Interviewer: A lysine on a helix of our target, an Apea-like HEPN domain-containing protein from Alphaproteobacteria, offers a binder a positive charge, a hydrogen bond donor and a packing surface all at once.

The target sequence is: MLFEINAVSPRNFSTRKQWLQNVLDEAVDKENSTLSDMNLNSRAAALMLEAMRVFCVGNWISTLIVSQATIDAALWGEDELHGINTNKLRTDADYVWLRNRRNTILHSVPEVTPITLHDFNLENESLEKDAKRALLLTIRGLTSFLY

The starting binder, a nanobody, is: QVQLVESGGGLVQAGGSLRLSCAASGRTLSTYVVGWFRQAPGKEREIVGAISASGRYTYYADSVRGRVTISRDYAQNTVYLQMNSLKPEDTAVYYCAAAEFWFPLLLLLEAAYDYWGQGTQVTVSS

Co-folded model of the target and the binder:
Amino acid sequence: MLFEINAVSPRNFSTRKQWLQNVLDEAVDKENSTLSDMNLNSRAAALMLEAMRVFCVGNWISTLIVSQATIDAALWGEDELHGINTNKLRTDADYVWLRNRRNTILHSVPEVTPITLHDFNLENESLEKDAKRALLLTIRGLTSFLY
Amino acid sequence: QVQLVESGGGLVQAGGSLRLSCAASGRTLSTYVVGWFRQAPGKEREIVGAISASGRYTYYADSVRGRVTISRDYAQNTVYLQMNSLKPEDTAVYYCAAAEFWFPLLLLLEAAYDYWGQGTQVTVSS
Repeated sequence: MLFEINAVSPRNFSTRKQWLQNVLDEAVDKENSTLSDMNLNSRAAALMLEAMRVFCVGNWISTLIVSQATIDAALWGEDELHGINTNKLRTDADYVWLRNRRNTILHSVPEVTPITLHDFNLENESLEKDAKRALLLTIRGLTSFLY
Repeated sequence: QVQLVESGGGLVQAGGSLRLSCAASGRTLSTYVVGWFRQAPGKEREIVGAISASGRYTYYADSVRGRVTISRDYAQNTVYLQMNSLKPEDTAVYYCAAAEFWFPLLLLLEAAYDYWGQGTQVTVSS
């Protein structure tokens, strides 16, 4: 029944959680980051948590949208402290891609939407790849941004 | 569904030690980050420390650094908070909580913790 919302399978959740935790661990280990060295404003932290949660339940479109929102929130709070890193987040081709991908979702031409009930019933491989890329870019950008 | 229960609280003299336990039922804690929080009367709840699911990473708040240790016993499905050199300012209700992810600053965010215990009172007399 297309009108029923089913819980995500525990296996899918666990697989996505493990992939995501490996990305987080690599970012922490590679950057020699500690909790005391991280200075992410509370809004960006809350949006990051939201993006990670929606990814684990398989909401790829929400992951893309909230990932870009996380970057925007981090840029808002950083102006005084990290000017050089903020220019990379605004202009680097990967972050331009993320912004454009999010905008394409929000500003689609009206006759045929890019989001259908079909997309909610399947883990679309292309959307999943984009969601993974969005999270990876967000984690890397925030980790580099905070140095 | 995970249920968390703290134990080991009580009255202790300043300079003394206590070990608090966080046990889970229903599910294993082995895949969760476990954080310890405390709330003194009239104050906001604050983090004491946290341990990652694997035990590879720990965090301790500055107010308790050097005096507390968090450890896990996977066979007993239990996380411990060992507190030494206790001070009257350590008097609070202590809570354990479980979260999905280890990432800096998410550990401080109470919203990241999906499961909370009922709390156990620690009172440090001078």

How do they meet?

Designer: That lysine, K17, forms a salt bridge with binder E100. Next along CDR3, hydrophobic side chains lie against the target's helices, while CDR2 reaches target D29 and L35. Numbering is sequential, with no antibody scheme. All structures and outcomes here are computed, and experiments might show something different.

Interviewer: Each trial is compared with the best design so far, the parent. Tell me what binder mutation F101Q does to affinity.

Designer: It lowers predicted affinity sharply. In CDR3, F101 rests against target K17, L20, L24, M52 and C56, a mostly nonpolar patch. With glutamine, the binder cannot be placed reliably. A polar amide is probably a poor substitute for the ring here.

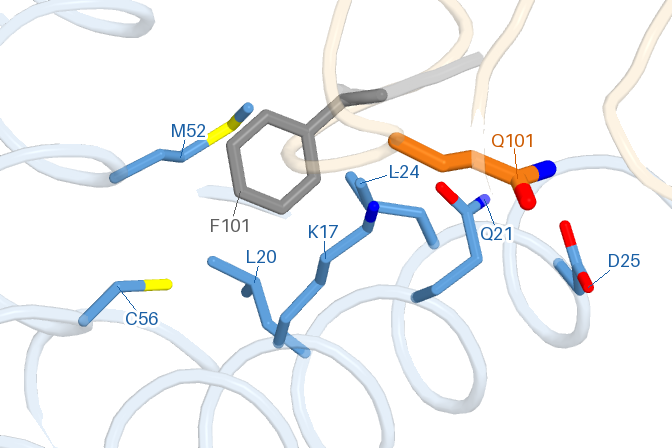
F101Q is overlaid on the parent's pose, with the old side chain gray, the new one orange, and target residues including K17, L24 and M52 blue. In every panel, a dashed line is a polar contact in that particular model; the text counts only contacts that most of the models share.

Interviewer: My colleague thinks F101W, P104Y and L107I together bind more poorly than the parent. Is that true?

Designer: Yes, far more poorly in the prediction. Binder P104 sits against target V28, L35 and M38, while L107 only grazes L35. The variant has no dependable pose. Larger rings at 101 and 104 may crowd the interface, but no single mutation can be blamed.

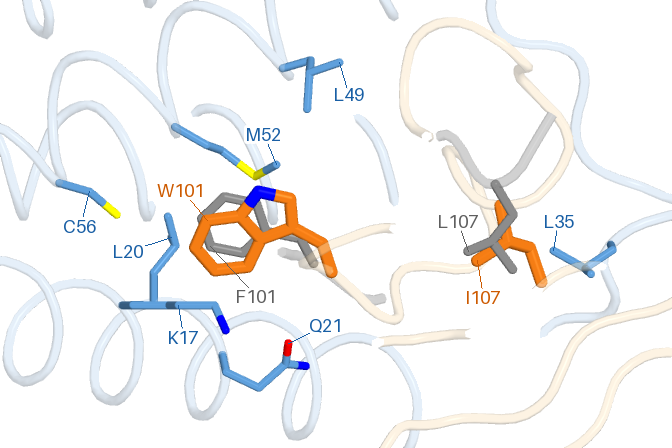
F101W and L107I are shown with target residues including L20, L35 and M52.

Interviewer: Does F101I with P104L make the binder stick better?

Designer: No, predicted binding is much worse, and no trustworthy arrangement emerges. Both replacements are hydrophobic, so that property alone seems insufficient. The flat ring at 101, the backbone restraint of proline at 104, or both may matter.

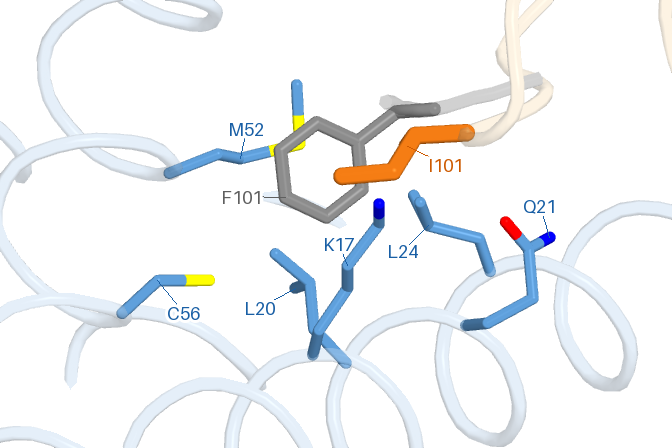
F101I is shown among target K17, L20, Q21, L24, M52 and C56.

Interviewer: Does T31R disrupt association with the target?

Designer: Yes, modelled association is weaker. The backbone of T31, in CDR1, hydrogen bonds to target K17, whereas arginine hardly reaches it. Binder F101 also loses target C56, and P104 loses L35. A positive charge near the lysine may unsettle this edge of the site. The starting design remains the parent.

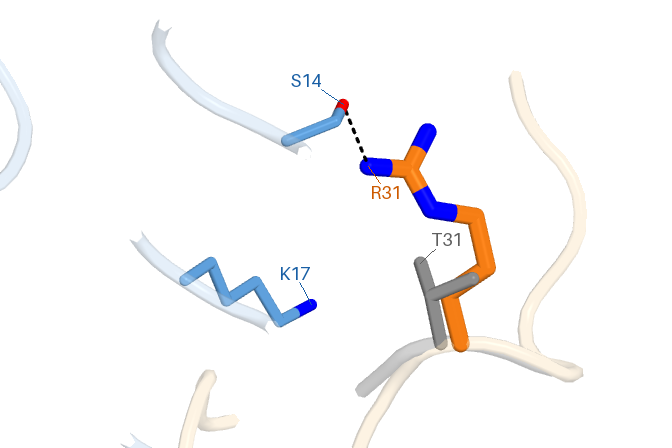
T31R is shown beside target S14 and K17.

Interviewer: True or false: L109H with A111E would favor binding.

Designer: True, as predicted, and both are carried forward. In CDR3, L109 only brushes target A45 and L49. Histidine settles against N39 and A45 and hydrogen bonds to the backbone of L40. Position 111 keeps its backbone bond to target R53.

Elsewhere, binder L105 gains a backbone bond with L40, although L106 loses M52 and binder D62 approaches the like-charged target D37. The histidine's contacts are a plausible explanation, but this trial does not separate the mutations.

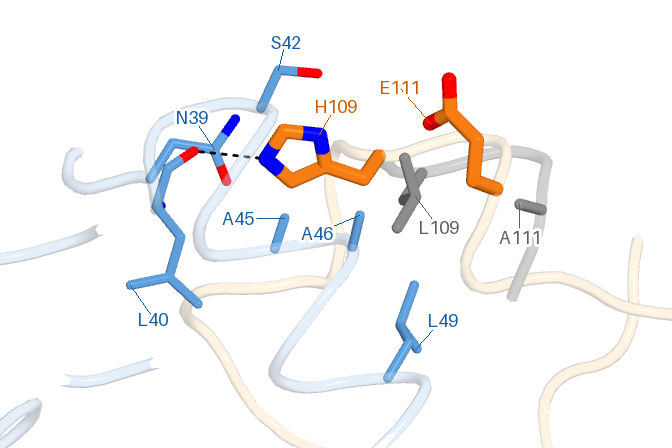
L109H and A111E are shown with target residues including N39, L40, A45 and L49.

Interviewer: Tell me what F101R, F103I and L107N do to affinity.

Designer: They greatly reduce predicted affinity. In the parent, F103 lies against target L24, M48 and T143, and L107 has no lasting contact. The variant finds no convincing pose. Putting a charge into the nonpolar patch around 101 while shrinking 103 probably undermines the hydrophobic core.

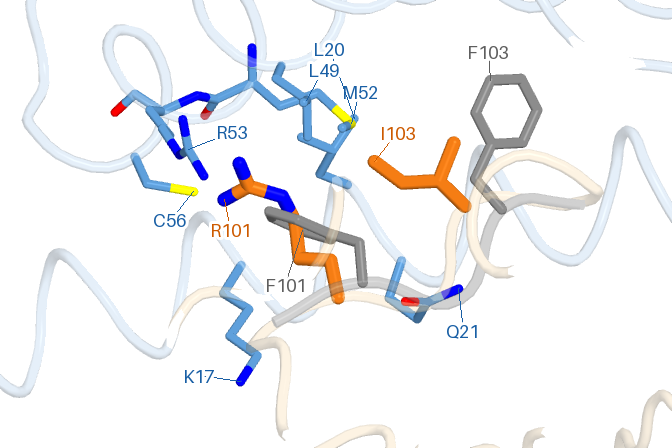
F101R and F103I are overlaid on the parent's pose near target K17, L20, M52 and R53.

Interviewer: My colleague expects E111L to bind more poorly than the parent. Do you agree?

Designer: No, computed binding is comparable. Either residue bonds to target R53 through its backbone, which may be why the side chain matters little. Binder E100 loses its packing against target F13 without evident cost. The parent keeps E111.

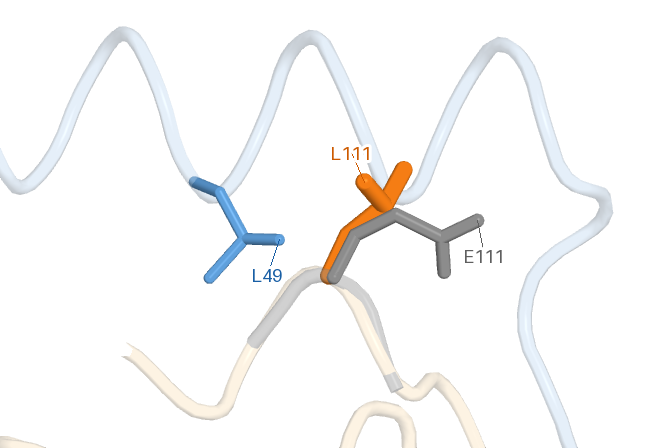
E111L is shown beside target L49.

Interviewer: Does F101I alone make the binder stick better?

Designer: No, it makes predicted binding worse. Isoleucine holds on to target K17 and M52 but gives up L20, L24 and C56. Binder L106 gains M48, while E100 loses F13. The shorter, branched side chain apparently cannot span the patch that phenylalanine covers.

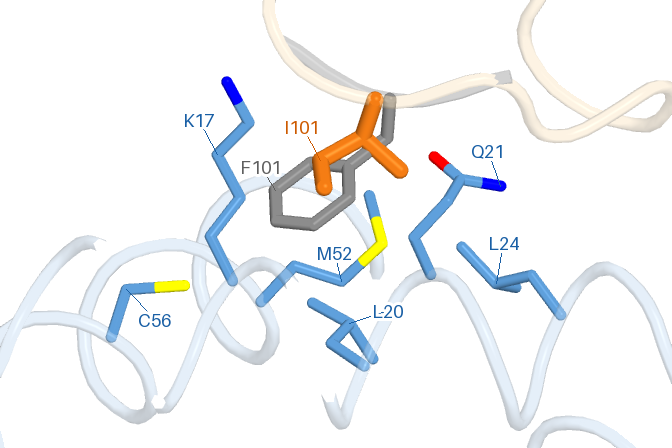
F101I is shown with target residues including L20, L24, M52 and C56.

Interviewer: Do Y57R, W102F and L108G disrupt association?

Designer: No, they promote modelled association, and this becomes the parent. In CDR2, Y57 lies against target D25 and V28 and hydrogen bonds to D29. Arginine instead packs against D25 and forms a salt bridge with it, while binder R56 loses its bridge to D29.

In CDR3, position 102 keeps its backbone bond to target Q21, and 108 still just skims N39. A positive charge suits this acidic stretch, but the credit belongs to the set.

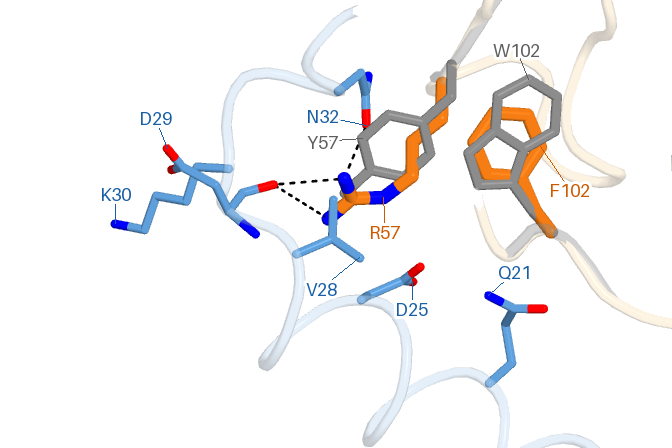
Y57R and W102F are shown with target residues including Q21, D25, V28 and D29.

Interviewer: True or false: T58V would favor binding.

Designer: False; predicted binding is essentially unaffected. Neither residue at this CDR2 position makes a persistent target contact, and the two are similar in size. T58 stays.

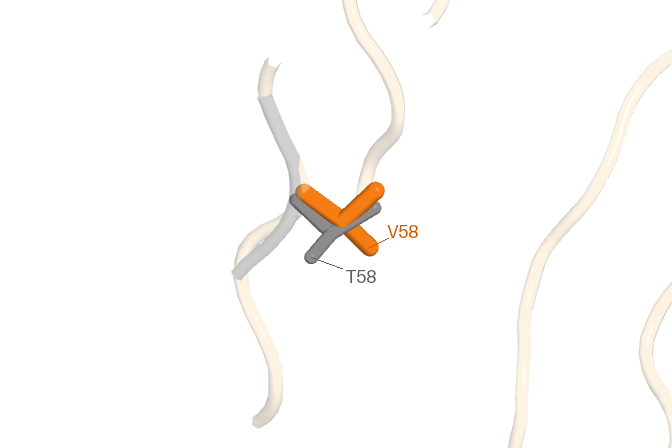
T58V is shown with no target residue close enough to be drawn.

Interviewer: Tell me what F102H with H109Q does to affinity.

Designer: It lowers computed affinity a great deal. Position 102 retains its backbone bond to target Q21. Glutamine at 109 keeps A45 and the bond to L40 but loses N39. Binder R57 stops packing against D25 and L106 against L40, while L105 gains T143. These modest shifts do not fully explain so large a drop.

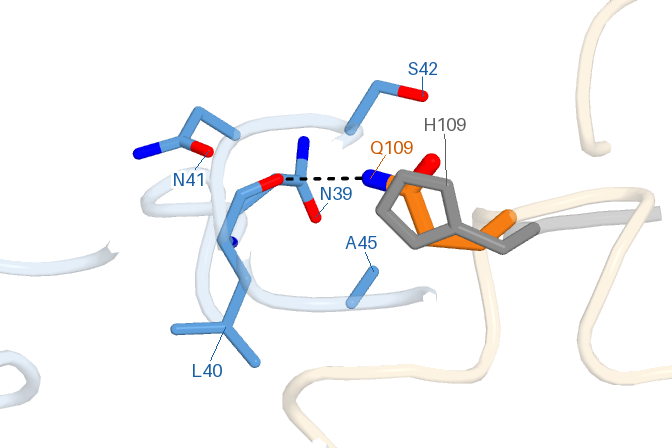
H109Q is shown with target N39, L40, N41, S42 and A45.

Interviewer: Is my colleague right that D114Q binds more poorly than the parent?

Designer: No, predicted binding is about the same. D114, late in CDR3, forms a salt bridge with target R53, and glutamine has no stable contact. The bridge seems to add little, perhaps because water competes for both charges. The parent retains D114.

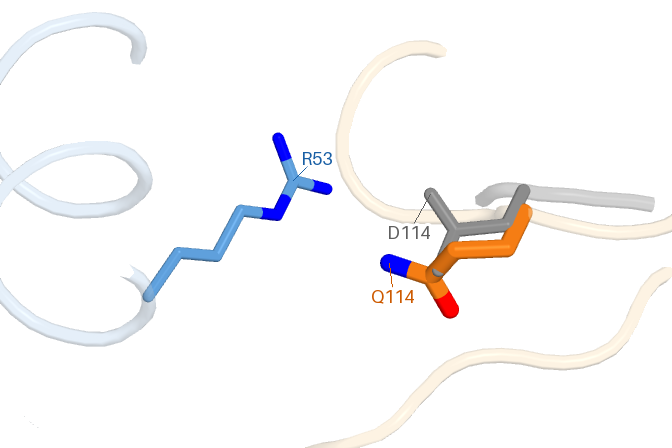
D114Q is shown beside target R53.

Interviewer: Would R57D with F101L make the binder stick better?

Designer: No, binding is predicted to worsen. Aspartate at 57 replaces the salt bridge to target D25 with a nearby like charge. Leucine at 101 keeps most of the ring's partners and adds Q21, but loses C56. Binder L105 also loses Y147, and L106 loses L40. Repulsion and poorer filling could both contribute.

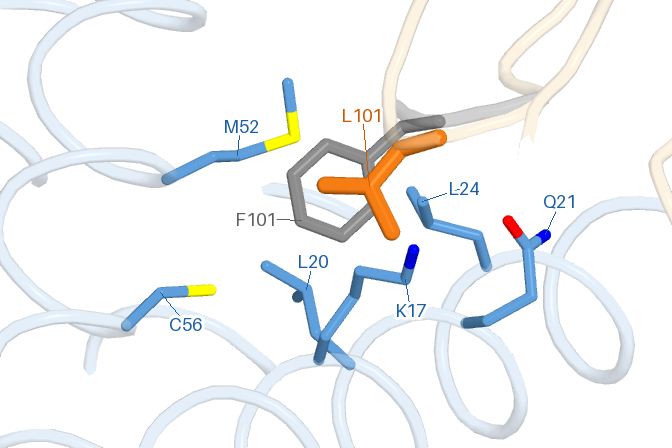
F101L is shown among target K17, L20, Q21, L24, M52 and C56.

Interviewer: Do F103I, P104V and L107D disrupt association?

Designer: Yes, severely, according to the prediction. In this parent, F103 reaches target L24, V28, I139 and T143, P104 meets V28 and L35, and L107 has no regular partner. The variant's placement is too uncertain to read contacts from. Lost ring packing, an altered loop shape or the new charge could each be responsible.

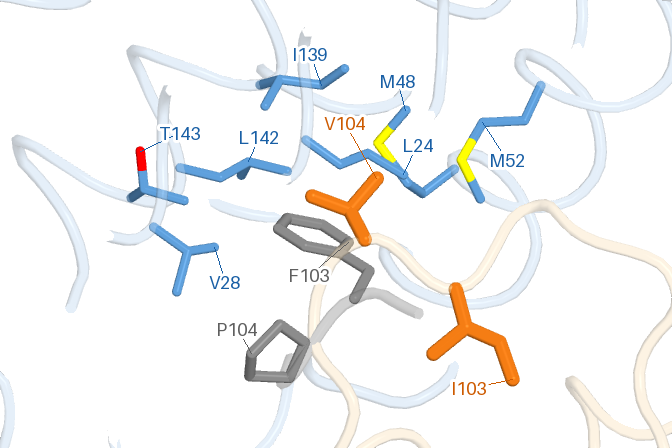
F103I and P104V are overlaid on the parent's pose near target L24, V28, I139 and T143.

Interviewer: True or false: L105H with G108P would favor binding.

Designer: False; computed binding stays roughly level. Binder L105 nestles against target L40, L142 and Y147. Histidine keeps the packing and backbone bond with L40, trading the others for hydrogen bonds to E31 and the backbone of M38. Proline at 108 meets N39 more fully than glycine does. Gains and losses may cancel, and neither mutation is kept.

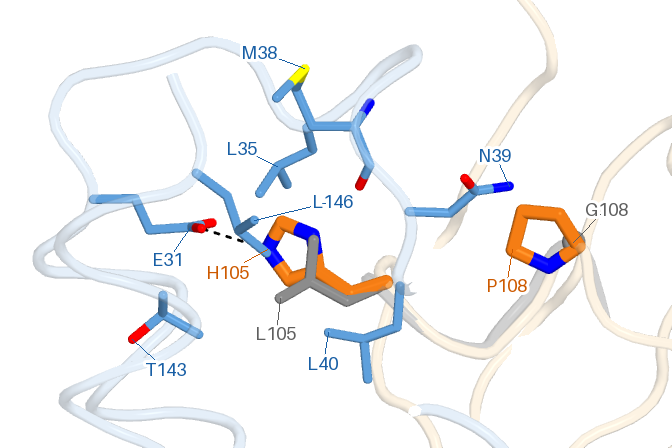
L105H and G108P are shown with target residues including E31, M38, N39 and L40.

Interviewer: Tell me what Y59G does to affinity.

Designer: It raises predicted affinity and is kept. In CDR2, Y59 only grazes target S36, and glycine scarcely meets S33 and L35. The gains lie elsewhere: framework I47 now rests on target L35, and R57 hydrogen bonds to the backbones of V28 and K30. Binder D62 also escapes the like charge of D37, though L105 loses its backbone bond with L40 and L106 its packing there. Removing the ring probably lets this side of the nanobody settle closer.

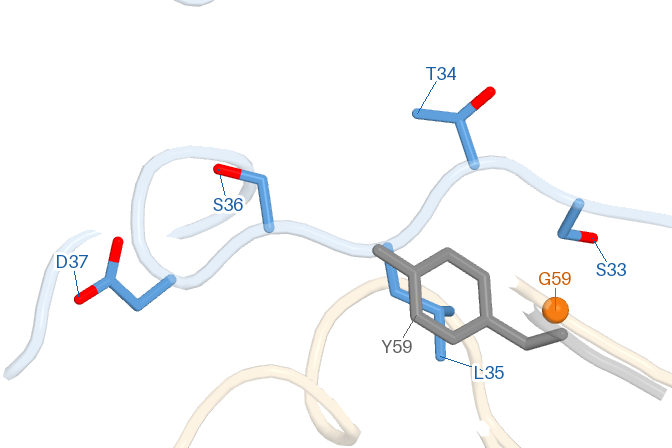
Y59G is shown with target S33, T34, L35, S36 and D37.

Interviewer: Which design is best overall?

Designer: The one carrying Y57R, Y59G, W102F, L108G, L109H and A111E. Its predicted binding is far better than the starting design's, and its interface is modelled with confidence.

Its sequence is: QVQLVESGGGLVQAGGSLRLSCAASGRTLSTYVVGWFRQAPGKEREIVGAISASGRRTGYADSVRGRVTISRDYAQNTVYLQMNSLKPEDTAVYYCAAAEFFFPLLLGHEEAYDYWGQGTQVTVSS

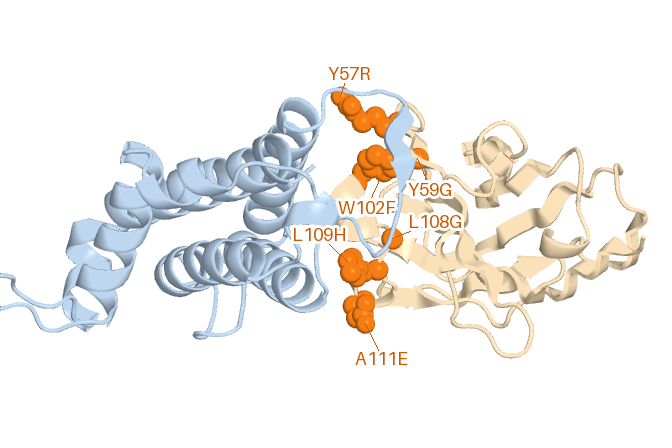
The whole final complex is shown with the target pale blue, the binder pale orange, and side chains that differ from the start as orange spheres.

Interviewer: What does this target want from a binder?

Designer: The predictions favor a hydrophobic CDR3 shaped to the target's helices. Phenylalanine suits binder position 101, spanning target L20, L24, M52 and C56, and every variant replacing it fares worse. F103, P104, L105 and L106 extend that core, although the evidence for keeping 103 and 104 comes only from combined mutations.

Around the core, the favored design has arginine at 57 facing target D25 and D29, phenylalanine at 102, and histidine at 109 bonding to the L40 backbone, each introduced alongside other changes. Glycine at 59 helps on its own, and in the final complex binder T58 and Y60 pair backbone to backbone with the target between E31 and L35. Positions 58, 111 and 114 tolerate the single substitutions tried, as 105 and 108 do their joint one.

The predictions argue against arginine at 31 near target K17, against reshaping the center of CDR3 or making it more polar at 101, and probably against a negative charge at 57.